Client: The target is a Bacteroidota response regulator containing a CheY-like receiver domain and an AraC-type DNA-binding domain.

Target sequence, possibly just one domain: MTSIKSLCIIDDDPIYTFGVKKIIEMGNFDVNAMFYQNGQEAYEGLASKIDNGDPLPDMILLDINMPIWNGWKFLDEFLKIEPATNIIIYIISSSIDPNDTKKAKEYSVIKNFIVKPISIEKVKELLEENT

Starting nanobody: EVQLVESGGGLVQPGGSLRLSCTASGMIFRILGMGWYRQAPGNQRELAATILAGGETLYADSVKGRFTISRDKNTVYLQMNSLKPEDTAVYYCHLGVPGGRGSYEEYWGQGTQVTVSS

The predicted pose of the binder on its target:
């Protein structure tokens, strides 16, 4: 069984990221969280971890609709540098666009597609379900 | 600059109620959330309740069902019902605002004492 000890949130919504930090604090989850505001910042940060031999996150919560690089652009570039194969990736989107849902299924690394708003209870479920 | 002023603490018997309020003032352009931390003697400060800008509320298990958080603009309220001696603590108003590069900044008030004693 794999426990989630490192969580990466890639999302430009500061209300959402603030809320996730409070969920982790209040629930006393034994997890380190890292946060990026857009796909390019996330790519650069994670690529640097690979270059330095630093640990990658166990789980990524990836928003699609972000400035600079959207979630799809991030995912395409991140997969080109061949990260570890056991990273759990959820796509989080504000829309129920069937094209986005279908596109998510083209990526074998994506565990599931989740429509915003994502609740505190849903985040708790994701951490507990994958432990 | 940013100031948080709490009120509403006091001494109450077990089973009683108190309502805390806190108003944030100063140069505040955007609020991410407001809430209440508490610190009992000899313990670490803990998050008791928070309300996010979108309206979602978070409660520690120890207060869920007894405390209700609400917000009106820059003022946050904590309705505390069915108080227990274990709720005795200094309650600190808390404010989260955006910082640079996706970070946030947090502010705490001076604290208001809540004492639940028979």
């Amino acid at each position: 069984m794999t426990s989630i000890k490192s969580l990466c949130i890639i999302d430009d919504d500061p209300i959402y990221t603030f809320g996730v930090k409070k969920i982790i604090e209040m629930g006393n989850f034994d997890v380190n969280a890292m946060f990026y505001q857009n796909g390019q910042e996330a790519y650069e940060g994670l690529a640097s971890k690979i270059d330095n031999g630093d640990p990658l996150p166990d789980m990524i919560l990836l928003d699609i609709n972000m400035p600079i690089w959207n979630g799809w652009k991030f995912l395409d570039e991140f997969l080109k540098i061949e990260p570890a194969t056991n990273i759990i990736i959820y796509i989080i989107s504000s829309s129920i666009d069937p094209n986005d849902t279908k596109k998510a299924k083209e990526y074998s690394v994506i565990k599931n597609f989740i429509v915003k708003p994502i609740s505190i209870e849903k985040v708790k479920e994701l951490l507990e379900e994958n432990t | 600059e940013v100031q948080l002023v709490e009120s509403g603490g006091g001494l109450v018997q077990p089973g009683g109620s108190l309502r805390l309020s806190c108003t944030a003032s100063g140069m505040i352009f955007r609020i991410l959330g407001m809430g209440w931390y508490r610190q009992a003697p000899g313990n670490q400060r803990e998050l008791a309740a928070t309300i996010l800008a979108g309206g979602e509320t978070l409660y520690a298990d120890s207060v869920k069902g007894r405390f209700t958080i609400s917000r009106d603009k820059n003022t946050v309220y904590l309705q505390m019902n069915s108080l227990k001696p274990e709720d005795t603590a200094v309650y600190y108003c808390h404010l989260g605002v955006p910082g640079g590069r996706g970070s946030y900044e947090e502010y705490w008030g001076q604290g208001t004492q809540v004492t639940v004693s028979s």

Consultant: All structures and changes in binding discussed here are predictions, not measurements.

Client: Numbering each chain sequentially, the first step is Glu56→Phe/Tyr59→Gly in the nanobody's CDR2. Glu56 lies against target Ile120 and hydrogen-bonds to its backbone, while Tyr59 grazes target Met26. How does it fare?

Consultant: It ranks about the same, so the starting design remains the template, our best so far. Phe56 finds no lasting partner, and Gly59 still grazes Met26. Binder Tyr104 gains a hydrogen bond to target Lys21, while binder Tyr37 stops packing against target Glu25. The Ile120 contact seems dispensable, unless the new bond compensates.

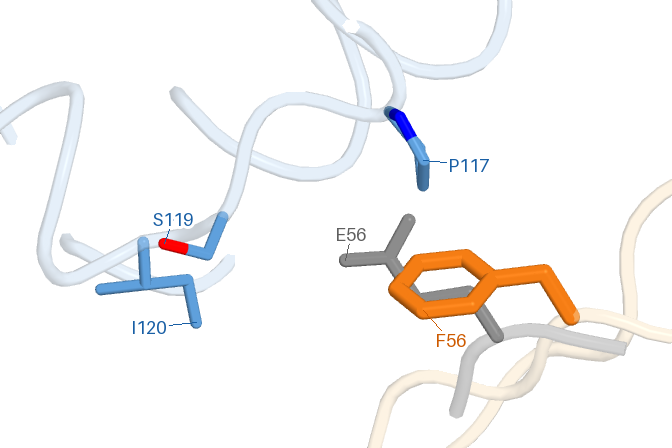
Glu56→Phe near target Pro117, Ser119 and Ile120, with the old side chain gray, the new one orange and target residues blue. These views use one predicted model apiece and draw its polar contacts as dashes; the text follows the consensus of the predictions, so the two can differ.

Client: What about Glu56→Leu/Gly96→Asp? Glu56 again gives up its place at Ile120, and Gly96, in CDR3, only brushes target Phe18.

Consultant: This ranks worse. Leu56 makes no stable contact. Asp96 meets Phe18 and forms a salt bridge with target Lys22, but binder Leu47, Leu52 and His94 lose their packing on Lys22, Gly19 and Phe18, respectively. Since losing Glu56 is tolerated in the first step, I suspect Asp96 crowds its neighbors.

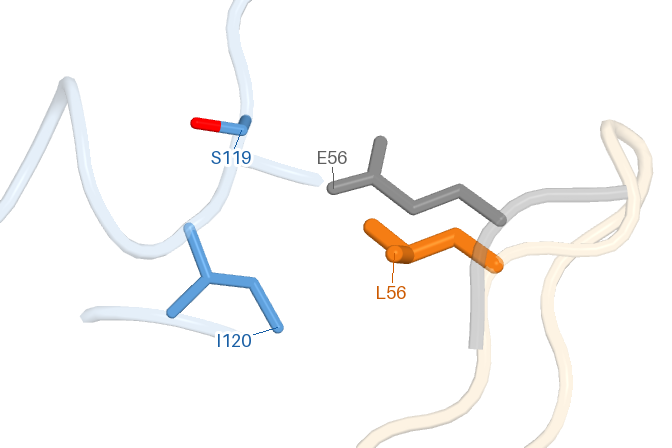
Glu56→Leu beside target Ser119 and Ile120.

Client: Next is Gly54→His/Tyr59→Ala/Glu106→Gln. Gly54 and Tyr59 lightly touch target Ile15 and Met26, and Glu106 in CDR3 forms a salt bridge with target Lys22.

Consultant: The variant is far inferior by the score, and its placement on the target is too uncertain to read contacts. Glutamine lacks the charge that pairs with Lys22, a plausible cost, though the other mutations may contribute.

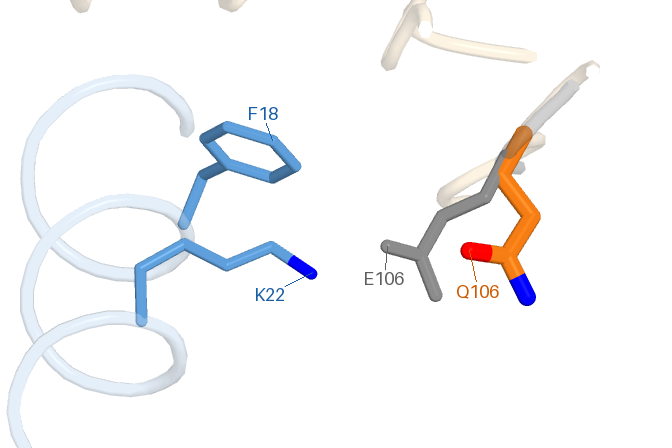
Glu106→Gln with target Phe18 and Lys22, the variant overlaid on the template's pose.

Client: And Thr57→Phe/Leu58→Val/Gly96→Val? Thr57 has no regular partner, Leu58 nestles against target Lys22, Ile23, Met26 and Ile120, and Gly96 skims Phe18.

Consultant: That ranks far worse, with no reliable binding geometry. The shorter valine may not reach across Leu58's largely hydrophobic patch, and a branched residue at 96 may crowd Phe18. These effects cannot be separated.

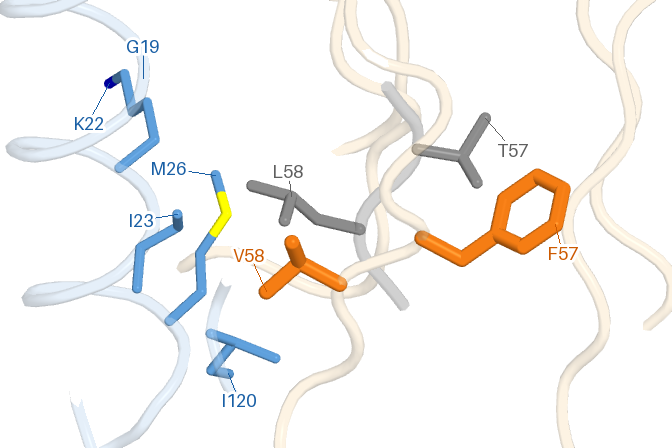
Leu58→Val/Thr57→Phe near target Gly19, Lys22, Ile23, Met26 and Ile120.

Client: How does Leu32→Val/Glu106→Trp do? Leu32, in CDR1, rests on target Pro14, Ile15 and Phe18, while Glu106 pairs with Lys22.

Consultant: By the score it is far inferior. Val32 keeps the same partners, Trp106 lies against Phe18, and binder Tyr104 gains a hydrogen bond to the backbone of Pro14. The salt bridge is gone, however. My inference is that aromatic contact is a poor substitute for an acid beside Lys22, although valine may also fit less snugly.

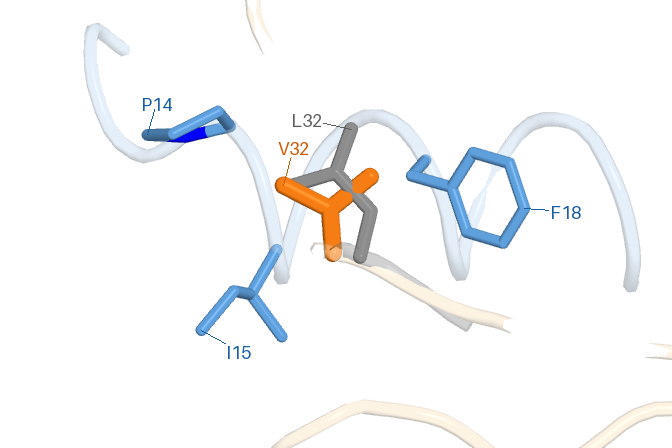
Leu32→Val against target Pro14, Ile15 and Phe18.

Client: Take Leu58→Ser/Tyr59→Arg/Gly96→Leu. Leu58 covers the patch around target Ile23 and Met26, while Tyr59 and Gly96 make only glancing contact with Met26 and Phe18.

Consultant: It ranks far worse, and the model cannot place it with confidence. Small, polar serine would leave that greasy patch poorly covered. But both steps that shorten Leu58 also enlarge Gly96, so either position could be responsible.

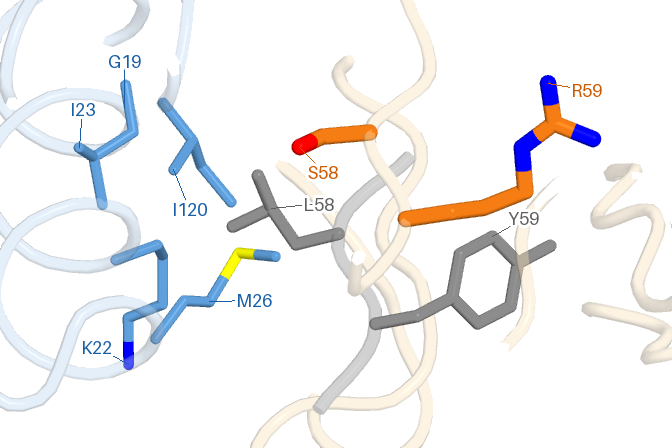
Leu58→Ser/Tyr59→Arg near target Gly19, Lys22, Ile23, Met26 and Ile120.

Client: What happens with Leu52→Tyr/Glu56→Leu/Tyr104→Lys? Leu52 in CDR2 sits on target Phe18 and Gly19, Glu56 contacts Ile120, and Tyr104 in CDR3 leans on Phe18 and Lys21.

Consultant: The result is far inferior by the score, without a trustworthy pose. Gly19 has no side chain, so Leu52 approaches the target helix closely and tyrosine may not fit. Lys104 would also replace an aromatic ring with a positive charge next to target Lys21.

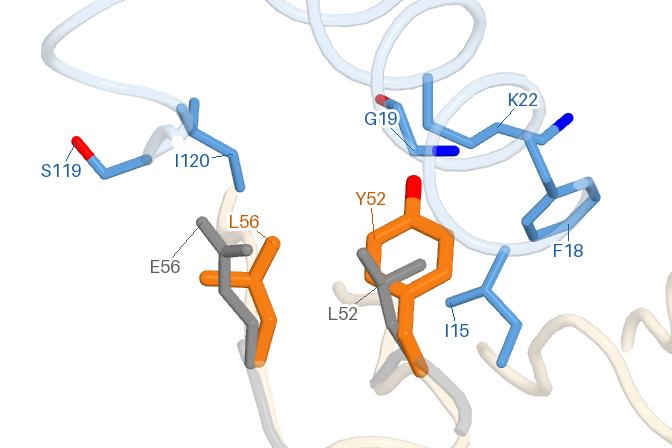
Leu52→Tyr/Glu56→Leu overlaid on the template's pose, with target Ile15, Phe18, Gly19, Lys22, Ser119 and Ile120.

Client: Consider Gly33→Met/His94→Gln. Both sit by target Phe18, Gly33 in CDR1 grazing it and His94 in CDR3 pressing against it.

Consultant: This pair ranks far worse, and no convincing arrangement emerges. Methionine might take up room that Phe18 needs, while glutamine lacks histidine's flat ring to lay against it.

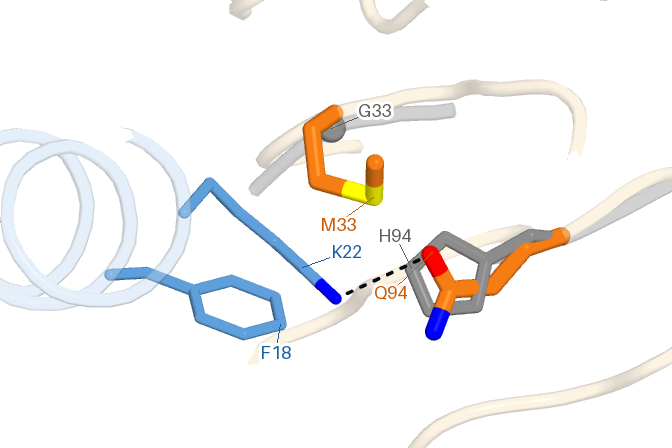
His94→Gln/Gly33→Met beside target Phe18 and Lys22.

Client: And Leu32→Met/Ser103→Leu? Leu32 touches target Pro14, Ile15 and Phe18, and Ser103 in CDR3 brushes target Gln37.

Consultant: It is inferior by the score. Met32 retains Pro14 and Phe18 but loses Ile15, and Leu103 has no consistent contact. Binder Tyr104 does gain a hydrogen bond to Lys21. Leucine's shape probably fills the hydrophobic spot at 32 better, and a greasy residue at 103 offers little to polar Gln37.

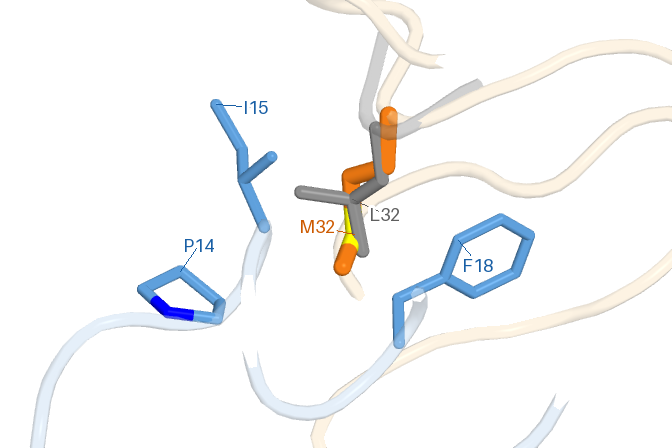
Leu32→Met with target Pro14, Ile15 and Phe18.

Client: What of Gly54→Pro/Ser103→Arg? The old residues only skim target Ile15 and Gln37, respectively.

Consultant: The ranking is essentially unchanged, and the template stays. Pro54 settles against Ile15, while Arg103 lies along Gln37, hydrogen-bonds to it and forms a salt bridge with target Glu41. These additions don't explain the flat result. Perhaps they add little because binder Arg101 already pairs with Glu41 in the template.

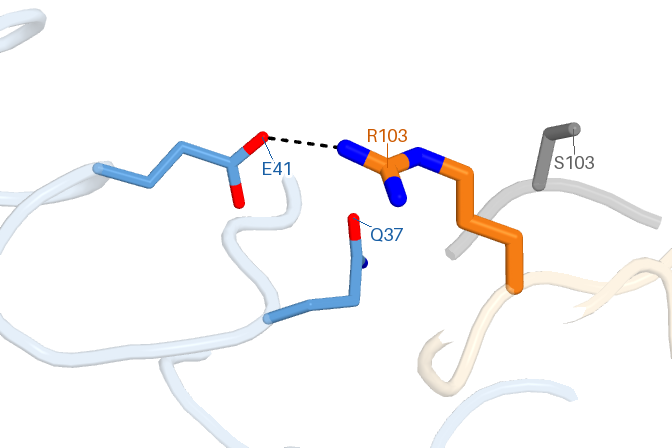
Ser103→Arg near target Gln37 and Glu41.

Client: Now His94→Leu/Gly96→Glu. His94 rests against target Phe18, which Gly96 just grazes.

Consultant: That one ranks far worse. Leu94 leaves Phe18 and only brushes Lys22. Glu96 contacts Phe18 and pairs with Lys22, but binder Glu106 loses its own bridge to that lysine, and binder Leu47 shifts from Lys22 to Glu25. As with Asp96, the new acid appears to gain its salt bridge at the expense of existing contacts.

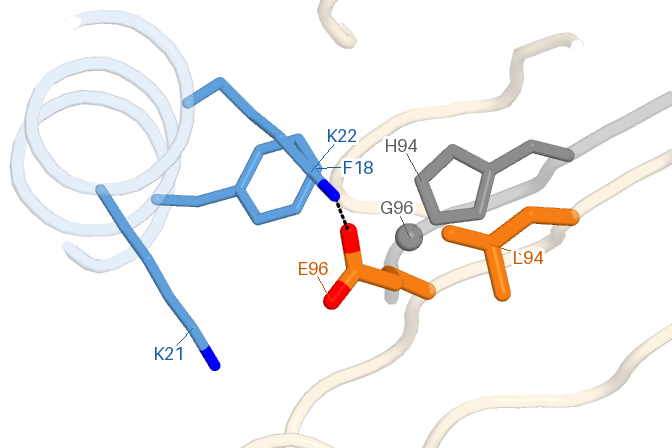
Gly96→Glu/His94→Leu with target Phe18, Lys21 and Lys22.

Client: How about Phe29→Gly/Ala53→Ile/Tyr104→Phe? Phe29 in CDR1 has no lasting target contact, Ala53 in CDR2 touches target Ile15, and Tyr104 leans on Phe18 and Lys21.

Consultant: This is superior by the score and becomes the template. Gly29 stays clear of the target, Ile53 keeps Ile15, and Phe104 adds target Thr17 to its partners. Binder Glu106 gains a salt bridge to Lys21, although Tyr37 and Leu52 lose their packing on Glu25 and Gly19. Without its hydroxyl, the ring at 104 may sit more comfortably on the helix, but no mutation can be credited alone.

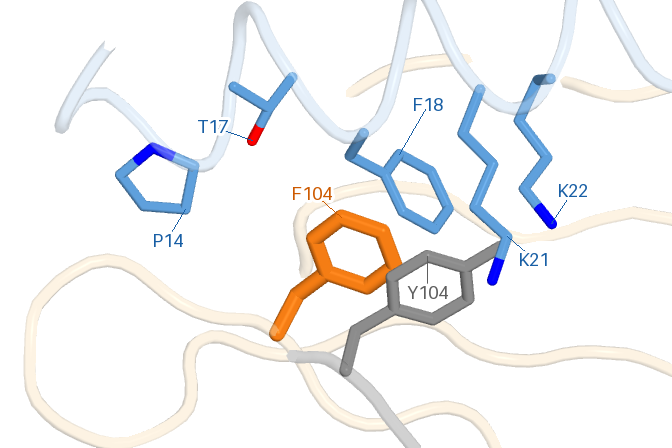
Tyr104→Phe among target Pro14, Thr17, Phe18, Lys21 and Lys22.

Client: From that template, what does Ile53→Val/Gly96→Tyr/Phe104→Trp give? Ile53 touches target Ile15, Gly96 skims Phe18, and Phe104 covers Thr17, Phe18 and Lys21.

Consultant: It ranks far worse and has no dependable pose. Valine falls between alanine and isoleucine in size, and both are tolerated at 53. The likelier trouble is two enlarged side chains competing for space around Phe18.

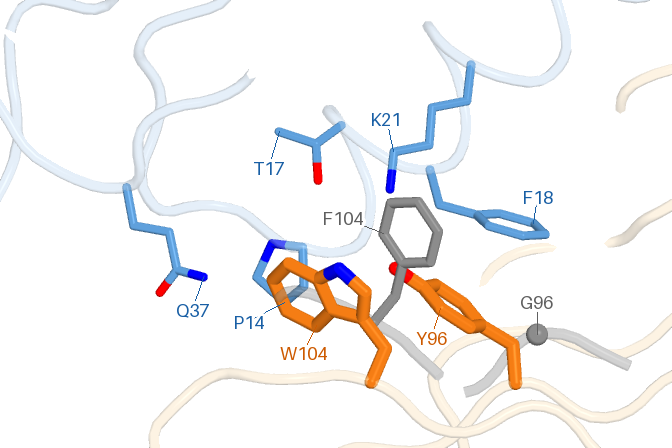
Phe104→Trp/Gly96→Tyr near target Pro14, Thr17, Phe18, Lys21 and Gln37.

Client: And Ile53→Ala/Glu56→Arg? Ile53 rests on target Ile15, and in this template Glu56 lies against Ile120 without the hydrogen bond.

Consultant: It ranks better, so both mutations carry forward into a new template. Ala53 still touches Ile15. Arg56 lies on target Pro117 and hydrogen-bonds to the backbone of Ile118. Binder Leu52 regains Gly19, and Phe104 now reaches target Phe35. Arginine's length and hydrogen-bond donors plausibly suit this loop, where phenylalanine finds no hold, while the smaller alanine may let CDR2 sit closer.

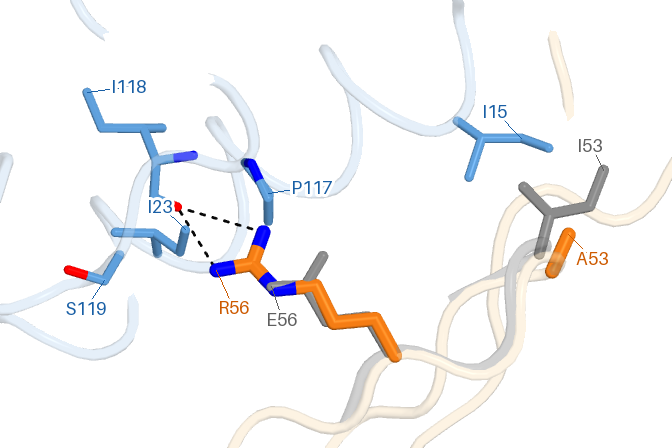
Glu56→Arg/Ile53→Ala with target Ile15, Ile23, Pro117, Ile118 and Ser119, the old binder overlaid on the new pose.

Client: What about Gly33→Tyr/Phe104→Ile? Gly33 brushes target Phe18, and Phe104 spans Thr17, Phe18, Lys21 and Phe35.

Consultant: By the score this is far inferior, and its position on the target is unresolved. Tyrosine at 33 may obstruct Phe18, as suspected for methionine, and isoleucine probably cannot cover the surface that a flat ring does.

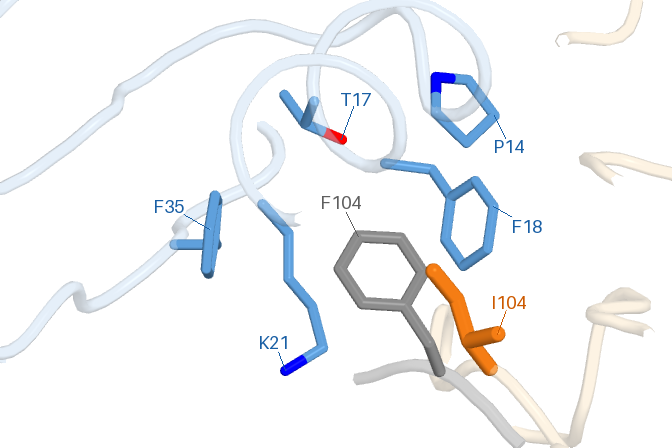
Phe104→Ile overlaid on the template's pose, with target Pro14, Thr17, Phe18, Lys21 and Phe35.

Client: Then Arg30→Phe/Gly96→Val? Arg30 in CDR1 grazes target Pro14 and Ile15, and Gly96 grazes Phe18.

Consultant: It ranks far worse, again without a credible pose. Phe30 may contribute, but every variant that replaces Gly96 loses ground, whether with an acidic, aliphatic or aromatic residue. That suggests a need for space or backbone flexibility there, though the position never changes alone.

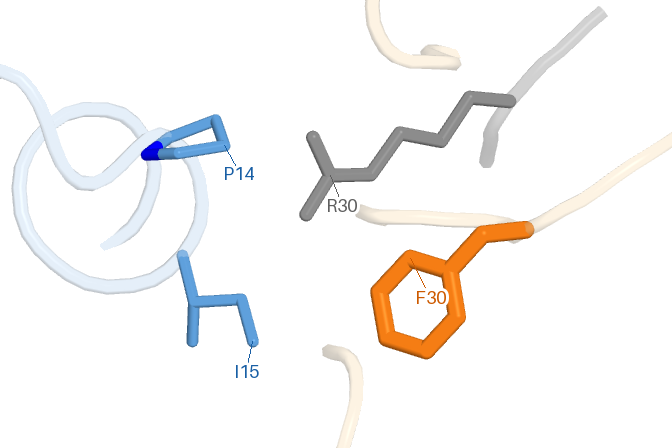
Arg30→Phe near target Pro14 and Ile15.

Client: Which design comes out best overall?

Consultant: The one carrying Phe29→Gly/Glu56→Arg/Tyr104→Phe, with Ala53 restored. It ranks far better than the start, and its interface is predicted with confidence.

Final sequence: EVQLVESGGGLVQPGGSLRLSCTASGMIGRILGMGWYRQAPGNQRELAATILAGGRTLYADSVKGRFTISRDKNTVYLQMNSLKPEDTAVYYCHLGVPGGRGSFEEYWGQGTQVTVSS

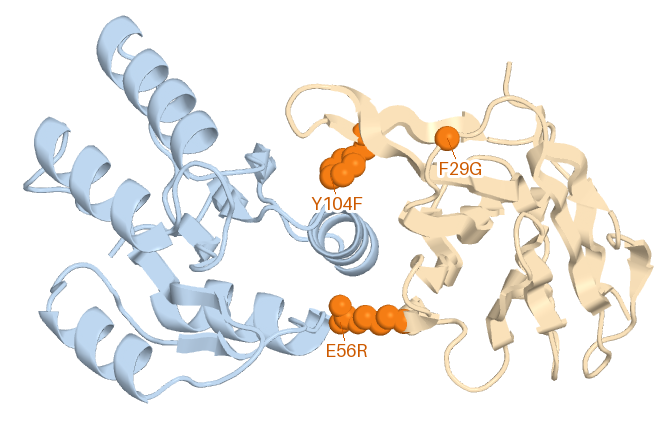
The whole final complex, with the target pale blue, the binder pale orange and side chains that differ from the start as orange spheres.

Client: So what does this target want from a binder?

Consultant: The predictions favor a close hydrophobic fit around target Phe18, supplied by binder Leu32, Leu52 and Phe104, with Ala53 sufficient at target Ile15. Binder Leu47 and Leu58 extend that cover to target Met26, with Leu58 also on Ile23.

For polar contacts, they favor an acid at binder 106 to pair with target Lys21 and Lys22, despite the like charge of nearby Glu25. Binder framework residue Tyr37 hydrogen-bonds to Lys22 and Glu25, and arginine at 56 reaches the target's Pro117–Ile118 loop.

As most mutations come in groups, the cautions are inferences. The predictions favor leaving binder Gly33, His94 and Gly96 alone, keeping the leucines at 32, 52 and 58, and retaining a six-membered aromatic ring at 104. Avoid adding bulk around target Phe18, removing the charge at binder 106, or trading established packing for a new salt bridge.